Reading the interface between a minibinder and Peptidase E

Target, Peptidase E from Bacteroidota: MRNFRLIILLLLLSSGLKGFSNPPHKFYVSVMEIRQKDKTLQITFSVFWDDWSRYLEEKHQLRANLTAQDEDPRAESILKTYLKQVIAVDVNGKPVKLSYIGREYNVDLMYCYLEIDNIDAISKIAIENKFFLDYIDEQQNIVHVILSKNRKSLLLDKDKPKGLLNFSTN

Starting binder: QSYKTEIYILPIPEAKEKLKKLLAEARKNGNKEGIEDAKDGINLMFIAEVTGAAEVALIILDIEQ

Computed backbone of the complex, before any changes:
Amino acid sequence: MRNFRLIILLLLLSSGLKGFSNPPHKFYVSVMEIRQKDKTLQITFSVFWDDWSRYLEEKHQLRANLTAQDEDPRAESILKTYLKQVIAVDVNGKPVKLSYIGREYNVDLMYCYLEIDNIDAISKIAIENKFFLDYIDEQQNIVHVILSKNRKSLLLDKDKPKGLLNFSTN
Amino acid sequence: QSYKTEIYILPIPEAKEKLKKLLAEARKNGNKEGIEDAKDGINLMFIAEVTGAAEVALIILDIEQ
């Protein structure tokens, strides 16, 4: 039985001004991707499914058997409610309604799909993502917004749970 | 205690793929610390993609019996 430990060091060579040699602390990350297709914003949210499992056990006293045939359906019900509570989007200064579409597992990750309908041209978009910010102090929530070929990103955390992206002529 | 060390210098996309394979191996072998190290590394790769890092040094410490 192979037993190992890993050490990972970022090698920052961009511009030659900054280095990042040895981050000794743990990283807790979710990734949200927002893509526009026609008048719909498609949202994909991902997190390690075993981190969601741990949350269910610790905060909901639920051993849900995620990924298994007999997975407890309360796992998805709780997820659906939780995502609606922690994710908010404003387009052009106006709040928009998020619709839960579904979720799936792909090896280690749980992918959650949401949509926003009836979106025209986007000049600015604000995203609040408070996923696990009240559960894990070190949680970081990445947001990528892709409109045509224009990609902009946010790194959200407990100190800054909401960000604004402007989409001007490029 | 003896260790076998492997060192890889990889672009972020390749490092992420290698970490996913290491995670799968750690799960198969019940290597709890390896699971957490690999998940931590994958999360760091997600951050690196936002911050524009170019490469990573991946160091594997194999614990020999």

The binder's second strand pairs with the target's N-terminal strand, from N3 to L11. Its helices cover hydrophobic target residues, including F4, L6, I8, L10, F27, V29 and F48, and reach the acidic D50, D51 and D108. All structures and binding effects here are computed, not measured. Substitutions are always in the binder, and each mutant is built on and compared with the template, the best design so far.

What follows from E33->W and L44->D? In the second helix, E33 forms a salt bridge with target R5, and L44 touches target I8, L10 and F27.

Prediction: The pair is strongly damaging, and no reliable pose emerges. A charge in a hydrophobic patch is probably costly, though losing the bridge may also matter.

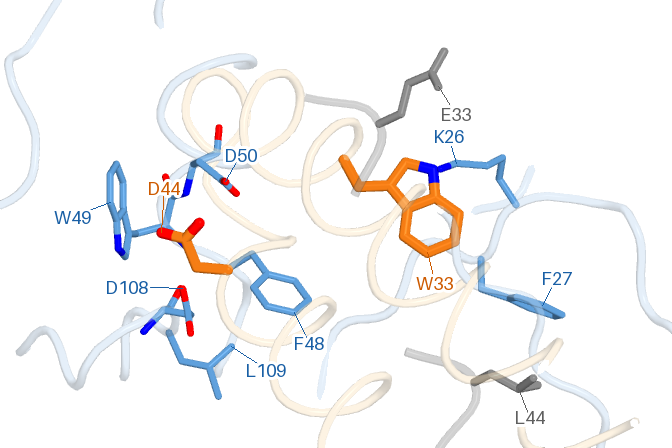
L44->D and E33->W, overlaid on the template's pose near target F27, F48 and D50, with old side chains gray, new ones orange and target residues blue. These views use one predicted model apiece and draw its polar contacts as dashes; a bond that most other predictions lack is treated as absent in the text.

What about R27->V and I59->K? R27, in the first helix, forms salt bridges with target D50 and D108. Strand residue I59 pairs with and rests against target I7.

Prediction: The modelled interaction gets much weaker, with no dependable placement. Valine cannot form salt bridges and lysine suits a nonpolar neighbor poorly, so either could be responsible.

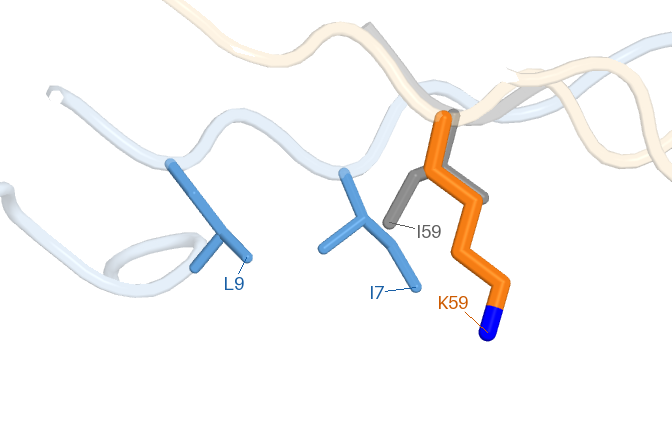
I59->K beside target I7 and L9.

How do R27->Y and A53->P fare? R27 bridges the same target aspartates, while loop residue A53 grazes target L10.

Prediction: They are damaging. P53 reaches target L10 and L12, but Y27 finds no steady partner. The added packing apparently fails to replace the charge pairing.

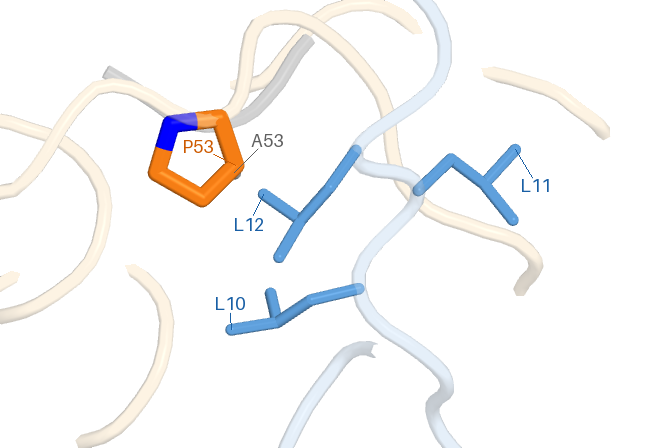
A53->P with target L10, L11 and L12.

What happens with E6->A, E25->D, N43->V and G52->A? E6 and E25 pair with target R2, and E25 also touches target F4. Helical N43 hydrogen-bonds to the target's F27 backbone, and loop residue G52 brushes target S14.

Prediction: The set is severely damaging, leaving the pose uncertain. Valine cannot make asparagine's side-chain hydrogen bond, one of several possible causes.

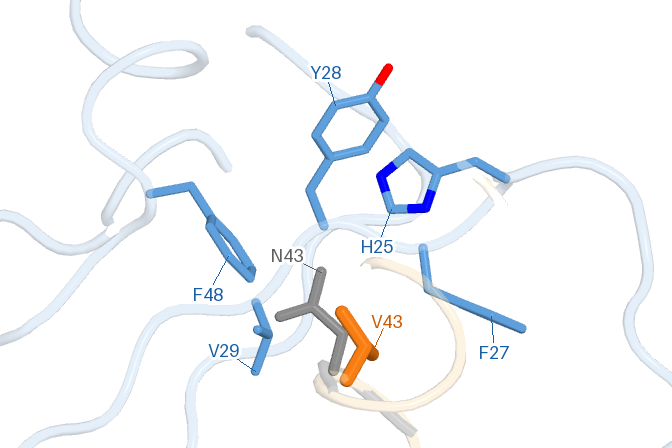
N43->V near target F27, Y28, V29 and F48.

And K39->R, D40->F, E55->H and I60->K? K39 bridges target D50 and D51, D40 bonds to the target's F27 backbone, E55 pairs with target L11, and I60 touches target F4 and L6.

Prediction: The modelled interaction weakens. R39 keeps only the bridge to D51, and F40 trades its hydrogen bond for packing on target N22, P23 and F27. H55 and K60 retain their partners, so lost polar contacts may explain the decline.

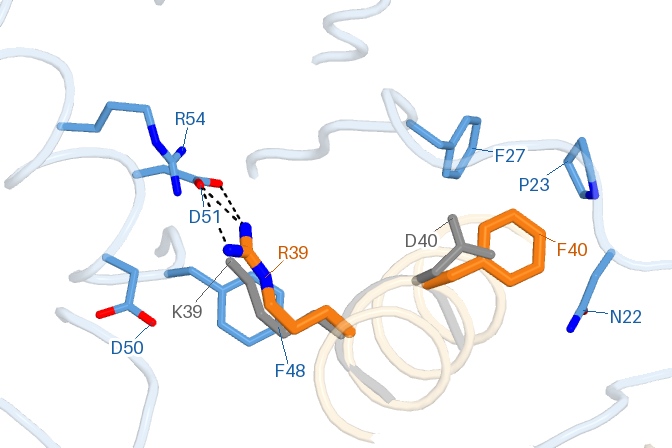
K39->R and D40->F among target P23, F27, D50 and D51.

What comes of K20->R, D40->N, F46->L and D62->Y? K20 has no steady target contact, D40 meets target K26 and the F27 backbone, F46 covers target V29 and V31, and D62 bridges target R2.

Prediction: The combination is advantageous and becomes the template. N40 bonds to the backbones of target H25 and F27, plausibly because its amide can donate hydrogen bonds. Y62 lies against target R2 and F4, L46 keeps both valines, and R20 stays unengaged. No single substitution can take the credit.

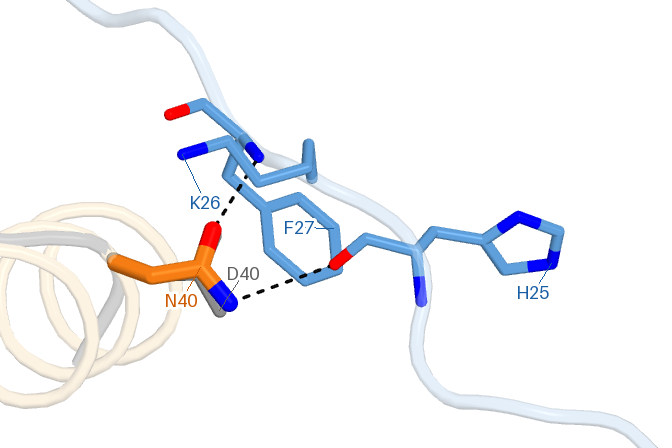
D40->N with target H25, K26 and F27.

What of L19->F, A38->Q, L44->Y and L61->N? L19 grazes target L6 and I8, A38 grazes L6, L44 touches target L10 and F27, and L61 pairs with target R5.

Prediction: These are tolerated, with no clear change, and the template stays. F19 packs more fully and Y44 adds target P23, while Q38 remains peripheral and N61 loses the backbone pairing. Gains and losses may cancel.

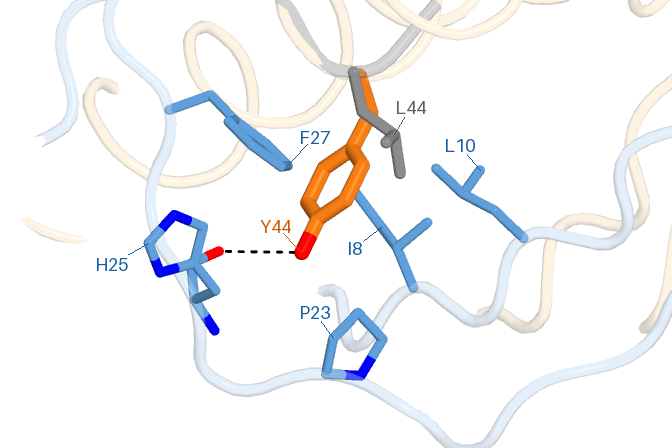
L44->Y near target L10, P23 and F27.

How do K39->I and V50->M behave? Both sit in the second helix, where K39 touches target F48 and bridges D50 and D51, and V50 meets target I142.

Prediction: They are strongly damaging, and the binder cannot be placed with confidence. Isoleucine likely leaves the acidic patch unanswered, and methionine may also fit poorly.

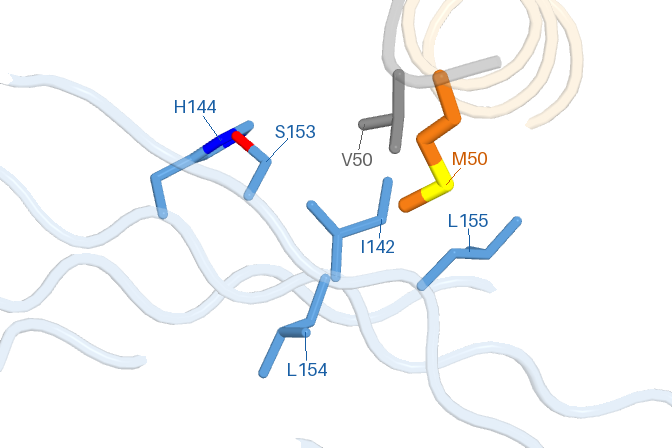
V50->M, overlaid on the template's pose beside target I142, H144 and L155.

What do E36->Y, A38->I, I42->W and I60->Q do? E36 bridges target K26, A38 brushes target L6, I42 contacts target F48, and I60 covers target F4 and L6.

Prediction: The modelled interaction gets weaker. Y36 touches K26 without a bridge, I38 reaches F4, W42 stays on F48, and Q60 loses L6. The binder's R27 and K39 also lose bridges to target D50 and D51, respectively, perhaps because the bulkier residues disturb the fit.

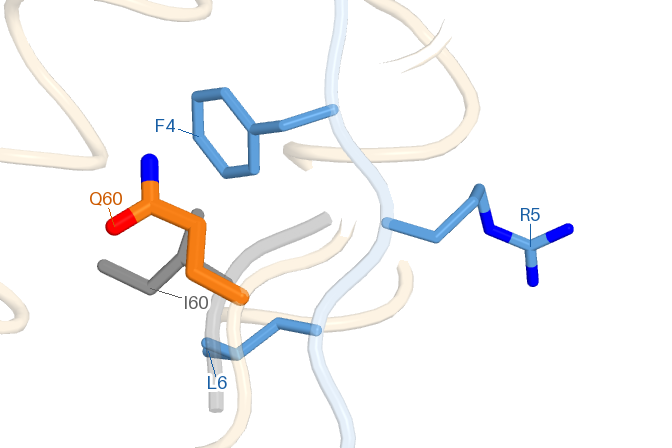
I60->Q with target F4, R5 and L6.

What about E25->A, N40->D, N43->Q and E55->D? E25 touches target F4, N40 bonds to the target backbone at H25 and F27, N43 does so at F27, and E55 pairs with target L11.

Prediction: This mutant is strongly damaging. A25 loses contact and D40 loses its backbone bonds, while D55 keeps its pairing. The longer Q43 bonds to target Y28 and V29 instead, suggesting that the position of these bonds matters.

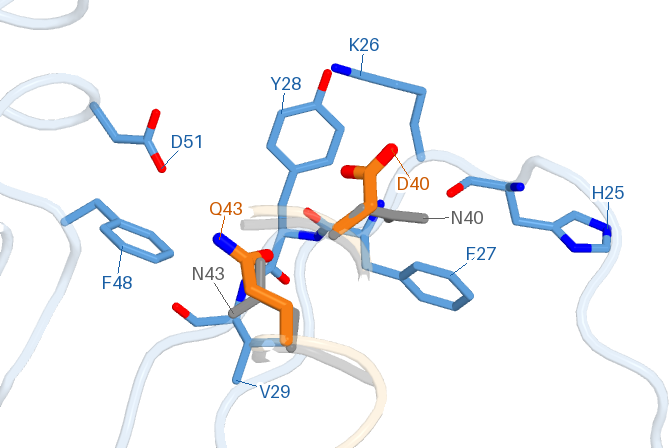
N43->Q and N40->D along target H25, K26, F27, Y28 and V29.

How do E33->Y and L46->I compare? In this template, E33 rests on target R5, and L46 on target V29 and V31.

Prediction: The modelled interaction weakens. Both new residues keep the same partners, so the contacts do not explain the loss.

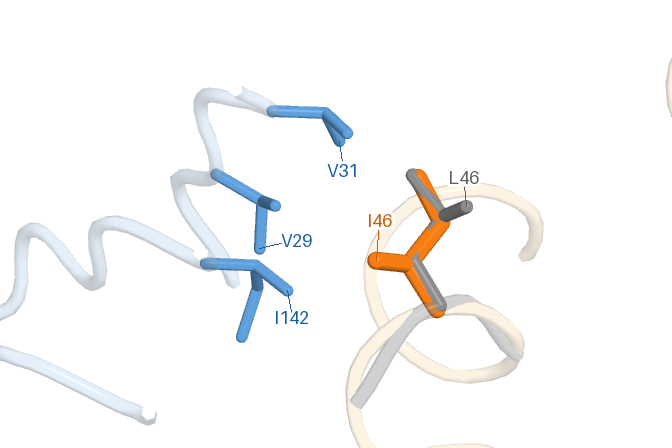
L46->I near target V29, V31 and I142.

What results from G34->M, N43->I, L58->W and I63->Y? G34 skims target F4, and N43 bonds to the target's F27 backbone. In the strand, L58 touches target I8 and I63 pairs with target N3.

Prediction: The substitutions are severely damaging, with no trustworthy pose. Position 43 again loses its amide, though added bulk elsewhere could also obstruct docking.

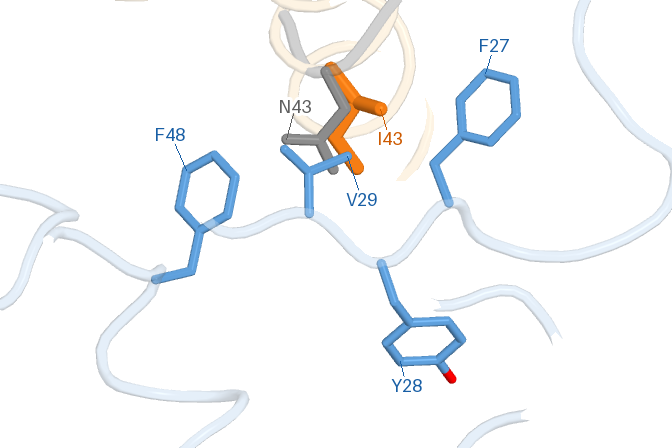
N43->I beside target F27, V29 and F48.

And L44->F with E55->K? L44 touches target L10 and F27, while loop residue E55 pairs with target L11.

Prediction: The modelled interaction gets stronger, and this mutant becomes the template. F44 spans target I8, L10, P23 and F27, whereas K55 only grazes target L11 and L13. The strand pairing also shifts by one residue, so the binder's V56 now faces L11. The ring probably fills the hydrophobic patch better, but its effect is not isolated.

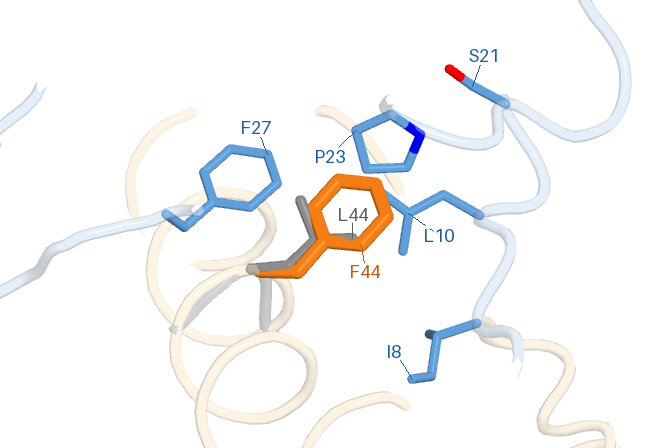
L44->F among target I8, L10, P23 and F27.

What happens with E6->K, L23->A, L46->E and Y62->F? E6 grazes target R2, L23 touches target F48 and D108, L46 covers target V29 and V31, and Y62 now pairs with target R5 and touches I7.

Prediction: The set is damaging. K6 brings like charge near R2, A23 loses F48, E46 loses V29, and F62 lies against target R2 and F4 instead. Repulsion and poorer hydrophobic cover are plausible causes.

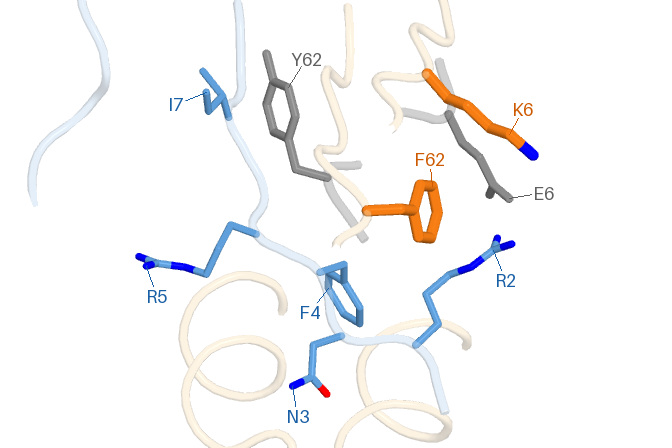
Y62->F and E6->K near target R2, F4, R5 and I7.

How do A26->F, E33->Y, D37->Q and V50->W fare? A26 touches target F4, E33 and D37 bridge target R5, D37 also bonds to the target's L6 backbone, and V50 meets target I142 and L155.

Prediction: The modelled interaction is weaker, and the pose shifts. F26 and Y33 reach L6, Q37 moves to target I8, and W50 adds target L154. This packing seemingly cannot offset the lost bridges to R5.

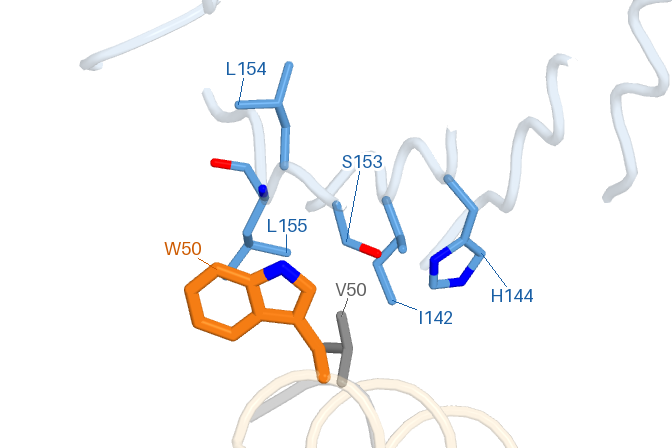
V50->W with target I142, L154 and L155.

What follows from S2->P and G41->A? S2 has no steady target contact, and G41, in the second helix, skims target I8.

Prediction: The pair is damaging. P2 remains unengaged and A41 presses on I8, while the binder's L19 loses I8 and L23 loses target F48. Even a methyl group may crowd this spot, although proline could contribute.

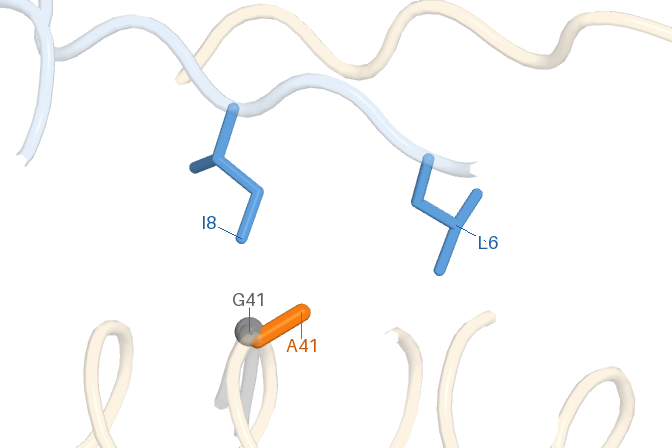
G41->A beside target L6 and I8.

The best design carries K20->R, D40->N, L44->F, F46->L, E55->K and D62->Y. Its modelled interaction is much stronger than the starting binder's, and its interface is confidently predicted.

Final binder: QSYKTEIYILPIPEAKEKLRKLLAEARKNGNKEGIEDAKNGINFMLIAEVTGAAKVALIILYIEQ

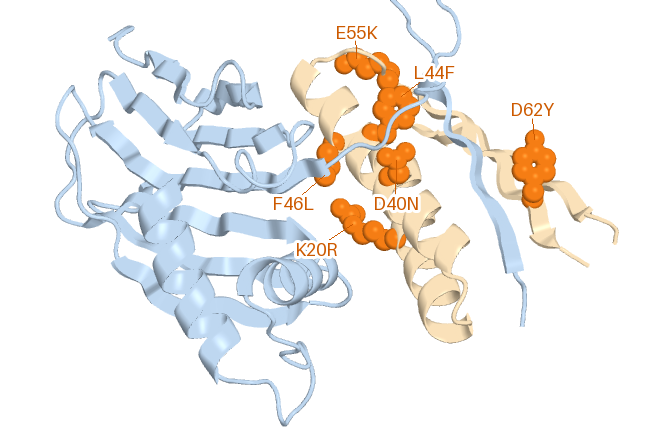
The final complex, with the target pale blue, the binder pale orange and side chains that differ from the start as orange spheres.

For this target, the predictions favor a binder strand that pairs with target N3 to L11, beside well-fitted hydrophobic side chains. These include phenylalanine at binder position 44 against target I8, L10, P23 and F27, leucine at 46 over target V29 and V31, and valine at 50 against target I142 and L155. They favor asparagines at binder positions 40 and 43 for the target's F27 backbone, basic R27 and K39 for the target's aspartates, and acidic E33 and D37 for target R5.

The predictions disfavor acidic residues at binder positions 44 and 46, added bulk at 41 or 50, replacing N43, and trading these salt bridges for packing alone. Because every mutant combines substitutions, each preference remains an inference.